How can a binder grip a surface that mixes charge with grease? On GspS, the type II secretion system pilot lipoprotein of Yersinia pestis, the site is mostly helical, with leucines and small residues set among acids, lysines and amides. A binder has to cover the nonpolar parts while giving any polar group it buries a partner in place of water.

Target sequence: MKKKKPNEEIINQLTALTAGLRFLKEDCNLKKIPNEQEIINSAIKIANLKGEIMTSKHNNKIIKKSESLYQDIKSDLTAKNTKCLELEELLTPFIKKIN

The starting binder, a nanobody of 117 residues: QVQLVESGGGLVQAGDSLRLSCAASGRTASLNRMGWFRQAPGKERERVASIYRVDGSTDYADSVKGRFTISRDNAKRTLYLQMNTLKPEDTAVYYCAAQDLVGKWYWGQGTQVTVSS

Predicted starting complex, target first:
Amino acid sequence: MKKKKPNEEIINQLTALTAGLRFLKEDCNLKKIPNEQEIINSAIKIANLKGEIMTSKHNNKIIKKSESLYQDIKSDLTAKNTKCLELEELLTPFIKKIN
Amino acid sequence: QVQLVESGGGLVQAGDSLRLSCAASGRTASLNRMGWFRQAPGKERERVASIYRVDGSTDYADSVKGRFTISRDNAKRTLYLQMNTLKPEDTAVYYCAAQDLVGKWYWGQGTQVTVSS
């Protein structure tokens, strides 16, 4: 099975995690979630432990793409309370790693 | 918990077009990517096309580039695959797939596409 380039796949994964956590922090008032830059720094640290080399160029790409995805999550027609419950359950393992 | 239901498969002649649809339900707000995979008899399942939620970027297997187009209607949570200029080697079970924000994949039951010469 063909694979995407490792850096692109990791950037998309980190973008997804960042946008989801930002929604929990800002729209669901989950106070234990740090600010966006701290989220991205933690996500990059985790990715580097898995053997990826992430630079400041990758950081800026994640910021830009996560803003787009965050707005898309907000605009999703699913009720906000439902989104909050579902995303918290999904992202809890990562929340534990960044705290 | 994402459920994916494919439709639109069938028997067609080489050169024909066919449009597959996939309705997504459940925890769809947590999805990051959707795609189509296919599996021909006796072969490994292969990626056909995918589309990312964040920027709508797409990728395609080389064997379908220029003939197949993936698209998504977010308002209806429906994924499409427009298949033009079908060939007998496109014969397969086509699976809708979705990936969530943590990278887990969800699969539909598949729809048969058969292209006769």

All structures and changes in binding here are computed predictions, not measurements. Residues are numbered sequentially along each chain, not by an antibody scheme. Each round makes one replacement in the template, the best binder so far.

## Round 1: R33Q

Binder R33, in CDR1, forms a salt bridge with target E9. Assume R33Q is introduced. Is binding predicted to drop?

Prediction: No, it stays about level, and the template is kept. Q33 has no lasting target contact, which suggests that this salt bridge contributes little on balance.

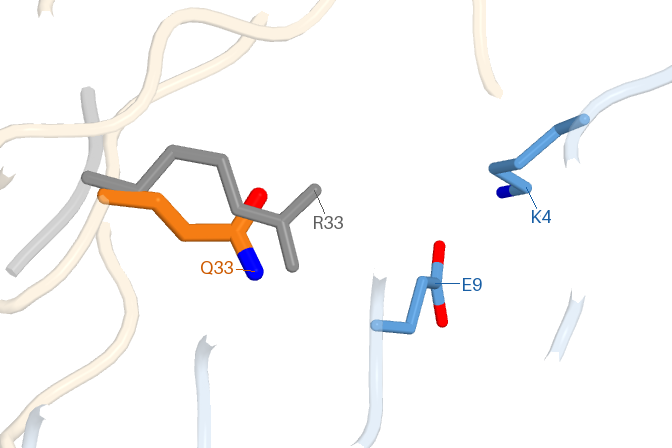
R33Q with target K4 and E9, showing the old side chain in gray, the new one in orange and target residues in blue. These views use one predicted model apiece and draw its polar contacts as dashes; the text follows the consensus of the predictions, so the two can differ.

## Round 2: N32L

Binder N32, in CDR1, rests against target A16. Statement: N32L would impair recognition of the target. True?

Prediction: True, recognition is expected to suffer, so N32 stays. Leucine still meets A16, and the contacts do not explain the loss.

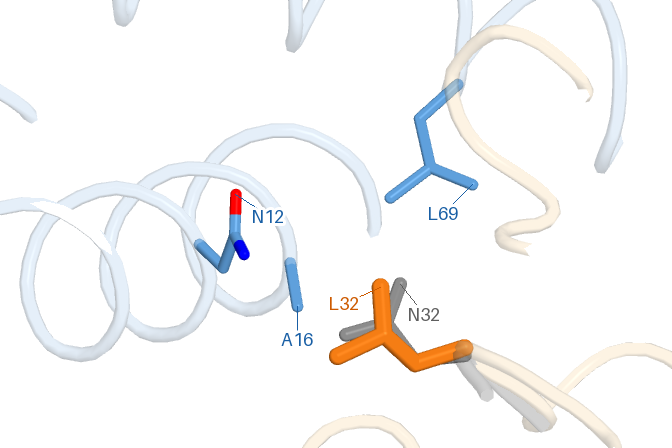
N32L with target N12, A16 and L69.

## Round 3: Y52E

Binder Y52, in CDR2, hydrogen-bonds to target E9 and lies against target N12. How would you characterise the outcome of Y52E?

Prediction: Essentially unchanged binding, and the template stands. E52 only grazes N12, while binder A29 and N32 lose touch with target D76 and A16, respectively. The tyrosine's contacts appear dispensable.

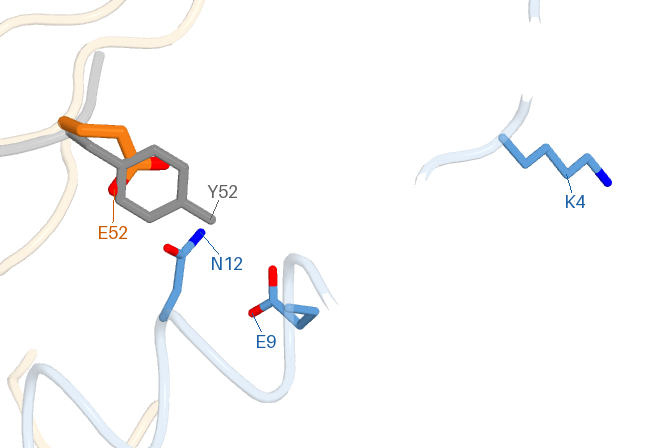
Y52E with target K4, E9 and N12.

## Round 4: N32Y

Binder N32 offers a small amide to target A16. Does N32Y leave the nanobody binding better or worse than the template?

Prediction: Worse, and the replacement is dropped. Y32 touches target N12 as well as A16, to no benefit. Since leucine also loses, this position may prefer a compact polar side chain.

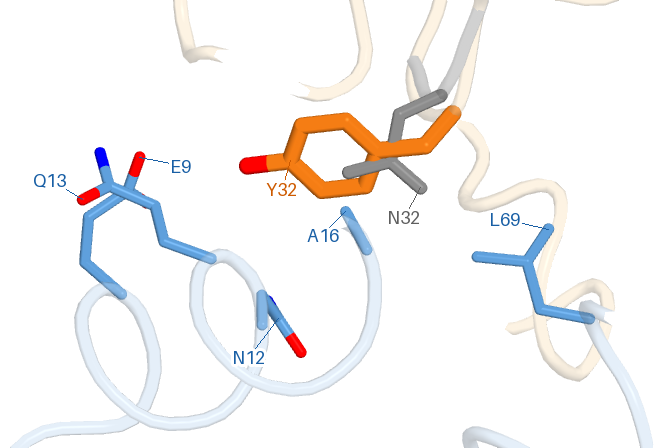
N32Y with target E9, N12, Q13, A16 and L69.

## Round 5: D100E

Binder D100, in CDR3, just brushes target L90. What is your verdict on D100E: tighter, looser or the same binding?

Prediction: Far looser, so D100 remains. The binder cannot be placed on the target with confidence, leaving no contacts to interpret. The charge is conserved, so the extra methylene may disturb the loop's shape.

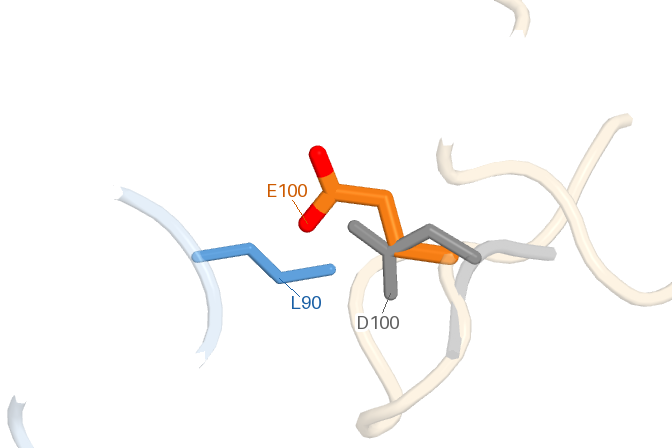
D100E with target L90.

## Round 6: G103T

Binder G103, in CDR3, makes glancing contact with target Q13. Assume G103T is introduced. Is binding predicted to drop?

Prediction: Yes, steeply, and glycine is retained. No reliable arrangement of the complex emerges. Perhaps a branched side chain lacks room here, or the loop needs backbone angles that glycine adopts easily.

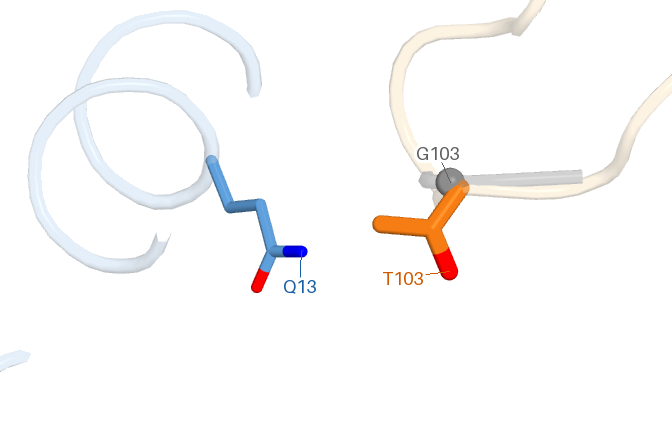
G103T with target Q13.

## Round 7: A29G

Binder A29, in CDR1, nestles against target D76 and K83. Statement: A29G would impair recognition. True?

Prediction: True, and the computed loss is large, so alanine stays. G29 scarcely reaches target T78, and the backbone of binder L101 loses its hydrogen bond to target Q13. Removing the methyl may both cost packing and loosen CDR1, shifting how the binder sits.

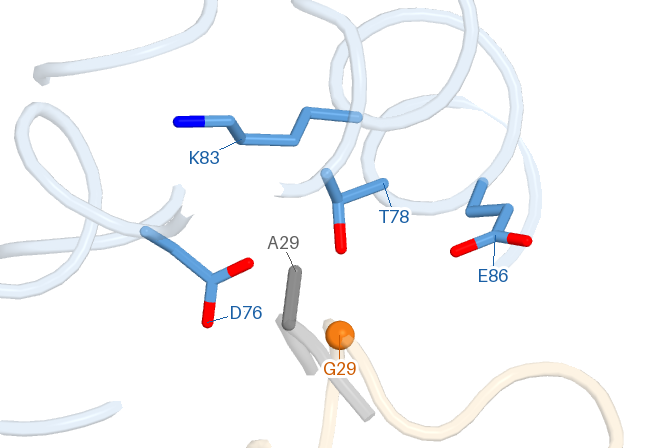
A29G with target D76, T78, K83 and E86.

## Round 8: R33Y

Binder R33 pairs its positive charge with target E9. How would you characterise the outcome of R33Y?

Prediction: Severely impaired binding, and the template is unchanged. Y33 hydrogen-bonds to target N12, but binder R53 loses its packing with target L69 and I73 and its hydrogen bond to the backbone of target D72. Because glutamine is tolerated, the bulky ring is a likelier cause than the missing salt bridge.

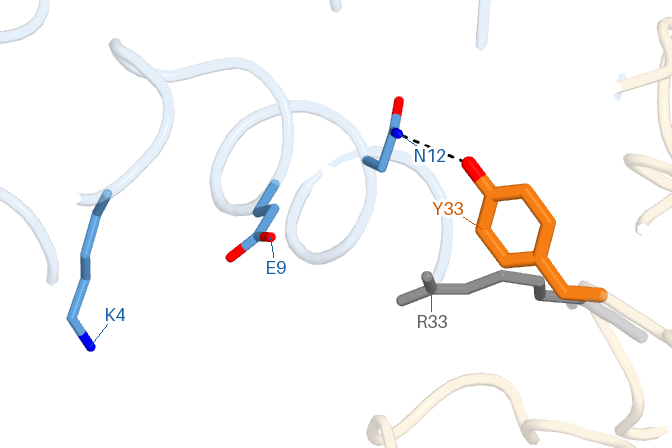
R33Y with target K4, E9 and N12.

## Round 9: L101F

Binder L101, in CDR3, touches target A16 and hydrogen-bonds through its backbone to target Q13. Does L101F leave binding better or worse than the template's?

Prediction: Better, and L101F enters the template. F101 keeps both contacts and also reaches target G20, I73 and L87. The ring probably fills a nonpolar hollow, left by the small A16 and G20, more completely than leucine does.

Elsewhere, binder framework residue R47 gains a salt bridge with target E9, and binder N32 bonds to the backbone of target N12. Binder A29 leaves target D76 and K83, and binder R53 loses its bond to the backbone of target D72.

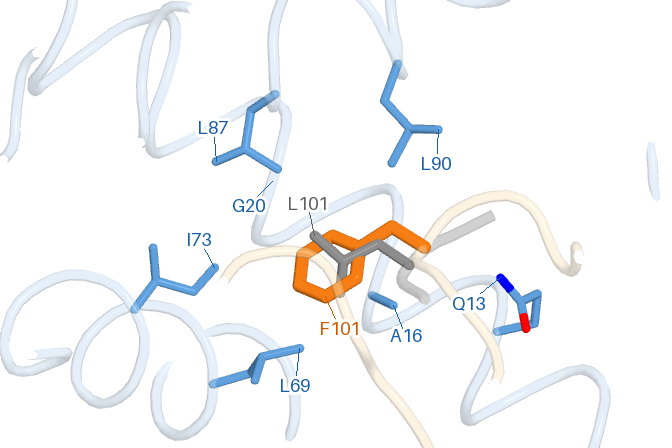
L101F with target Q13, A16, G20, L69, I73, L87 and L90.

## Round 10: S57P

Binder S57, in CDR2, has no persistent contact with the target. What is your verdict on S57P: tighter, looser or the same?

Prediction: Tighter, so S57P joins L101F in the template. P57 only skims target N12, but binder Y52 gains a hydrogen bond to that residue, and binder V54 trades target K65 for target S68 and D72. Binder N32 loses its new hydrogen bond, and binder D55 its salt bridge with K65. Proline restricts the backbone, so it may act indirectly by settling CDR2 into a better-fitting shape.

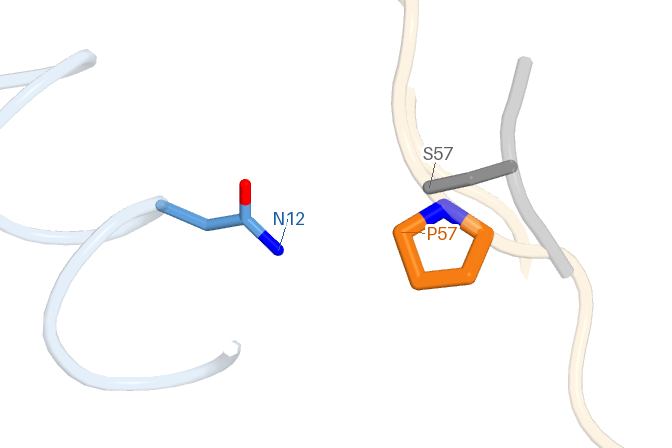
S57P with target N12.

## Round 11: G26A

Binder G26, in CDR1, makes no regular target contact. Assume G26A is introduced. Is binding predicted to drop?

Prediction: No, it holds roughly level, and the template stands. A26 does not engage the target either. In the binder's framework, K76 gains a salt bridge with target D72 while R77 loses one with target D76, changes that may cancel.

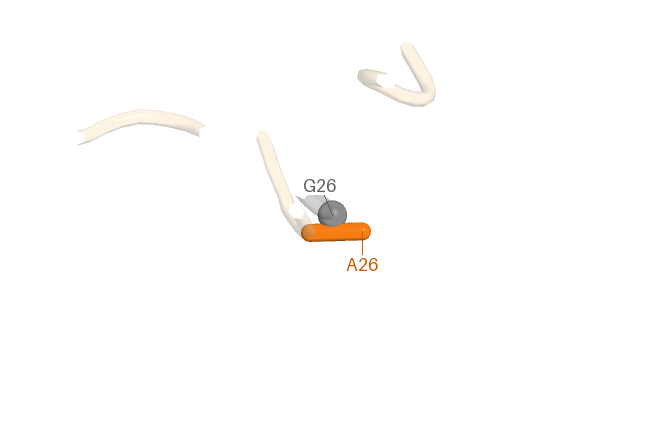
G26A, with no target residue close enough to draw.

## Round 12: Y52F

Binder Y52 now both leans on and hydrogen-bonds to target N12. Statement: Y52F would impair recognition. True?

Prediction: Not true; modelled recognition stays about steady, and the template keeps tyrosine. F52 preserves the packing without the hydrogen bond, so the hydroxyl seems to add little.

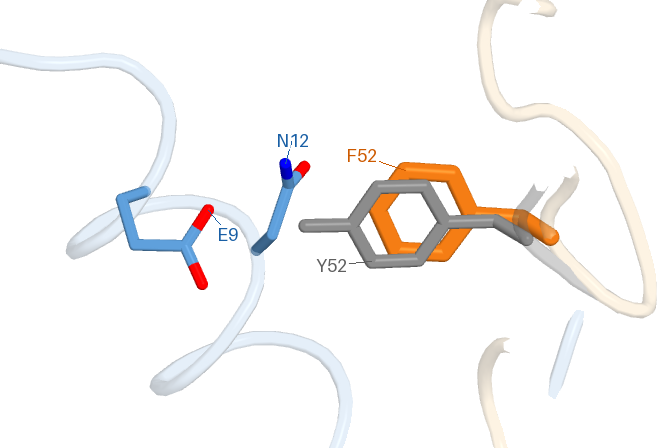
Y52F with target E9 and N12.

## Round 13: V102W

Binder V102, in CDR3, sits against target L90. How would you characterise the outcome of V102W?

Prediction: Impaired binding, so valine stays. W102 contacts target L17, L90 and F94, hydrogen-bonds to the backbone of L90, and bonds through its own backbone to target Q13. Meanwhile binder F101 exchanges the contact it has in the template with target L69 for one with L90. The large indole may win its contacts by pushing its neighbour out of a better seat.

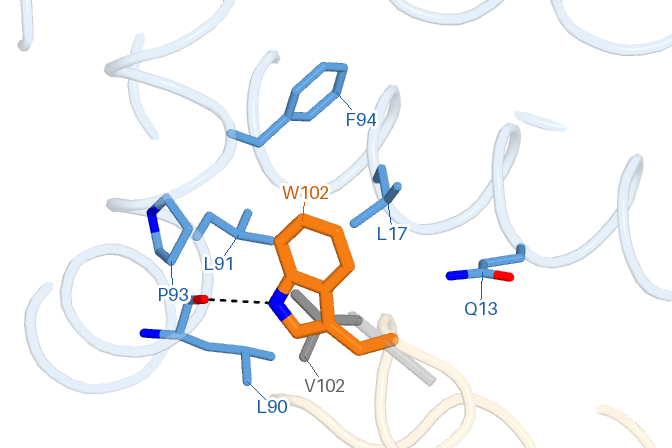
V102W with target Q13, L17, L90, L91, P93 and F94.

## Round 14: Y52K

Binder Y52 meets target N12 with a neutral ring and a hydrogen bond. Does Y52K leave binding better or worse than the template's?

Prediction: Much worse, and the replacement is discarded. K52 lies near the positive charge of target K65, and binder D55 loses its hydrogen bonds to target K65 and S68. Repulsion is a plausible cause, since phenylalanine and, on an earlier template, glutamate are both tolerated.

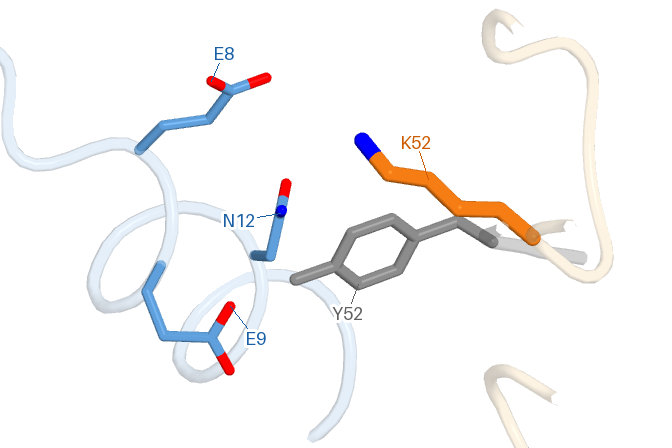
Y52K with target E8, E9 and N12.

## Round 15: G26D

Binder G26 has no settled partner on the target. What is your verdict on G26D: tighter, looser or the same?

Prediction: About the same, so the template is kept. D26 finds no partner either, and binder Y52 loses its hydrogen bond to target N12. Position 26 probably accepts both alanine and aspartate because it lies outside the interface.

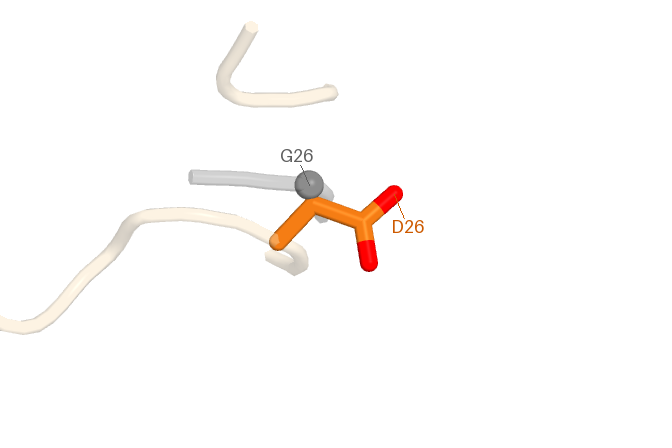
G26D, with no target residue near enough to be shown.

## Round 16: V54K

Binder V54, in CDR2, fits against target S68, L69 and D72. Assume V54K is introduced. Is binding predicted to drop?

Prediction: Yes, it drops, and valine remains. K54 only brushes target D72 and S75. Binder R53 loses its salt bridge with D72, binder D55 loses its backbone hydrogen bond to target K65, and binder A29 moves from target T78 to target K83 and E86. A long, charged side chain seems a poor substitute for compact packing, even with an acid nearby.

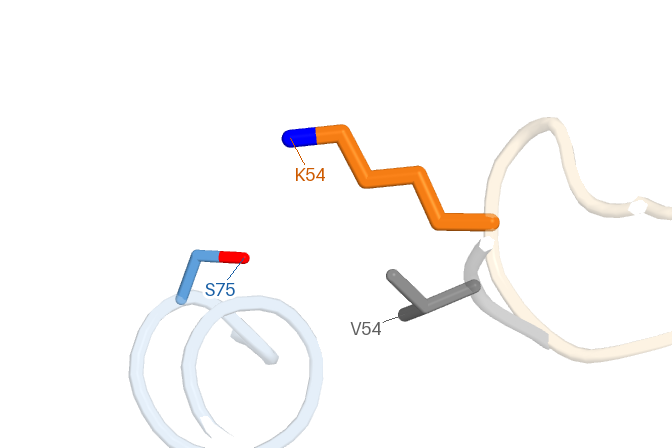
V54K with target S75, the old binder laid onto the new pose.

## What the target wants

The best design carries L101F and S57P. It is predicted to bind far better than the start, and its interface is modelled with confidence.

Its sequence: QVQLVESGGGLVQAGDSLRLSCAASGRTASLNRMGWFRQAPGKERERVASIYRVDGPTDYADSVKGRFTISRDNAKRTLYLQMNTLKPEDTAVYYCAAQDFVGKWYWGQGTQVTVSS

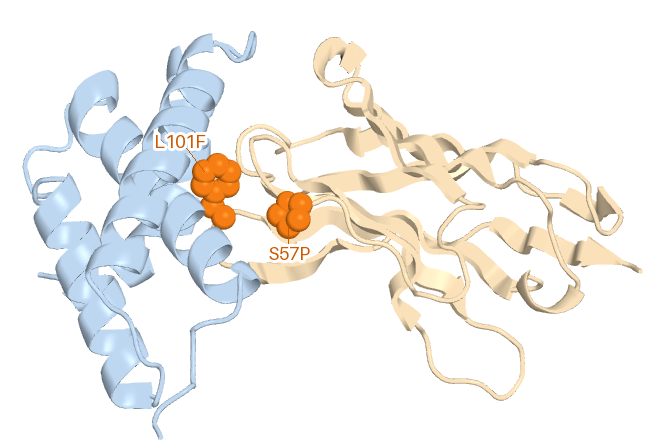
The whole final complex, with the target in pale blue, the binder in pale orange and the side chains that differ from the start as orange spheres.

The predictions favor an aromatic ring at binder position 101, where phenylalanine covers target A16, G20, L69, I73 and L87 while its backbone bonds to target Q13. They prefer compact valines at binder positions 102, against target L90, and 54, against target S68, L69 and D72. Binder P57, A29, N32, D100 and G103 each do better than the alternatives tried, possibly through loop shape and close fit.

Around this nonpolar centre, binder arginines meet target acids: R27 with E89, R33 and R47 with E9, R53 with D72 and D76, and R77 with D76. Only R33 is tested directly, and its charge appears dispensable. Binder position 26 is also forgiving, and position 52 accepts phenylalanine or glutamate.

In the binder, the predictions argue against lysine at 52 or 54, larger side chains at 32, 100, 102 or 103, tyrosine at 33, and glycine at 29. They favor added bulk where the target seems to leave room for it, and extra contacts alone are no guarantee of better predicted binding.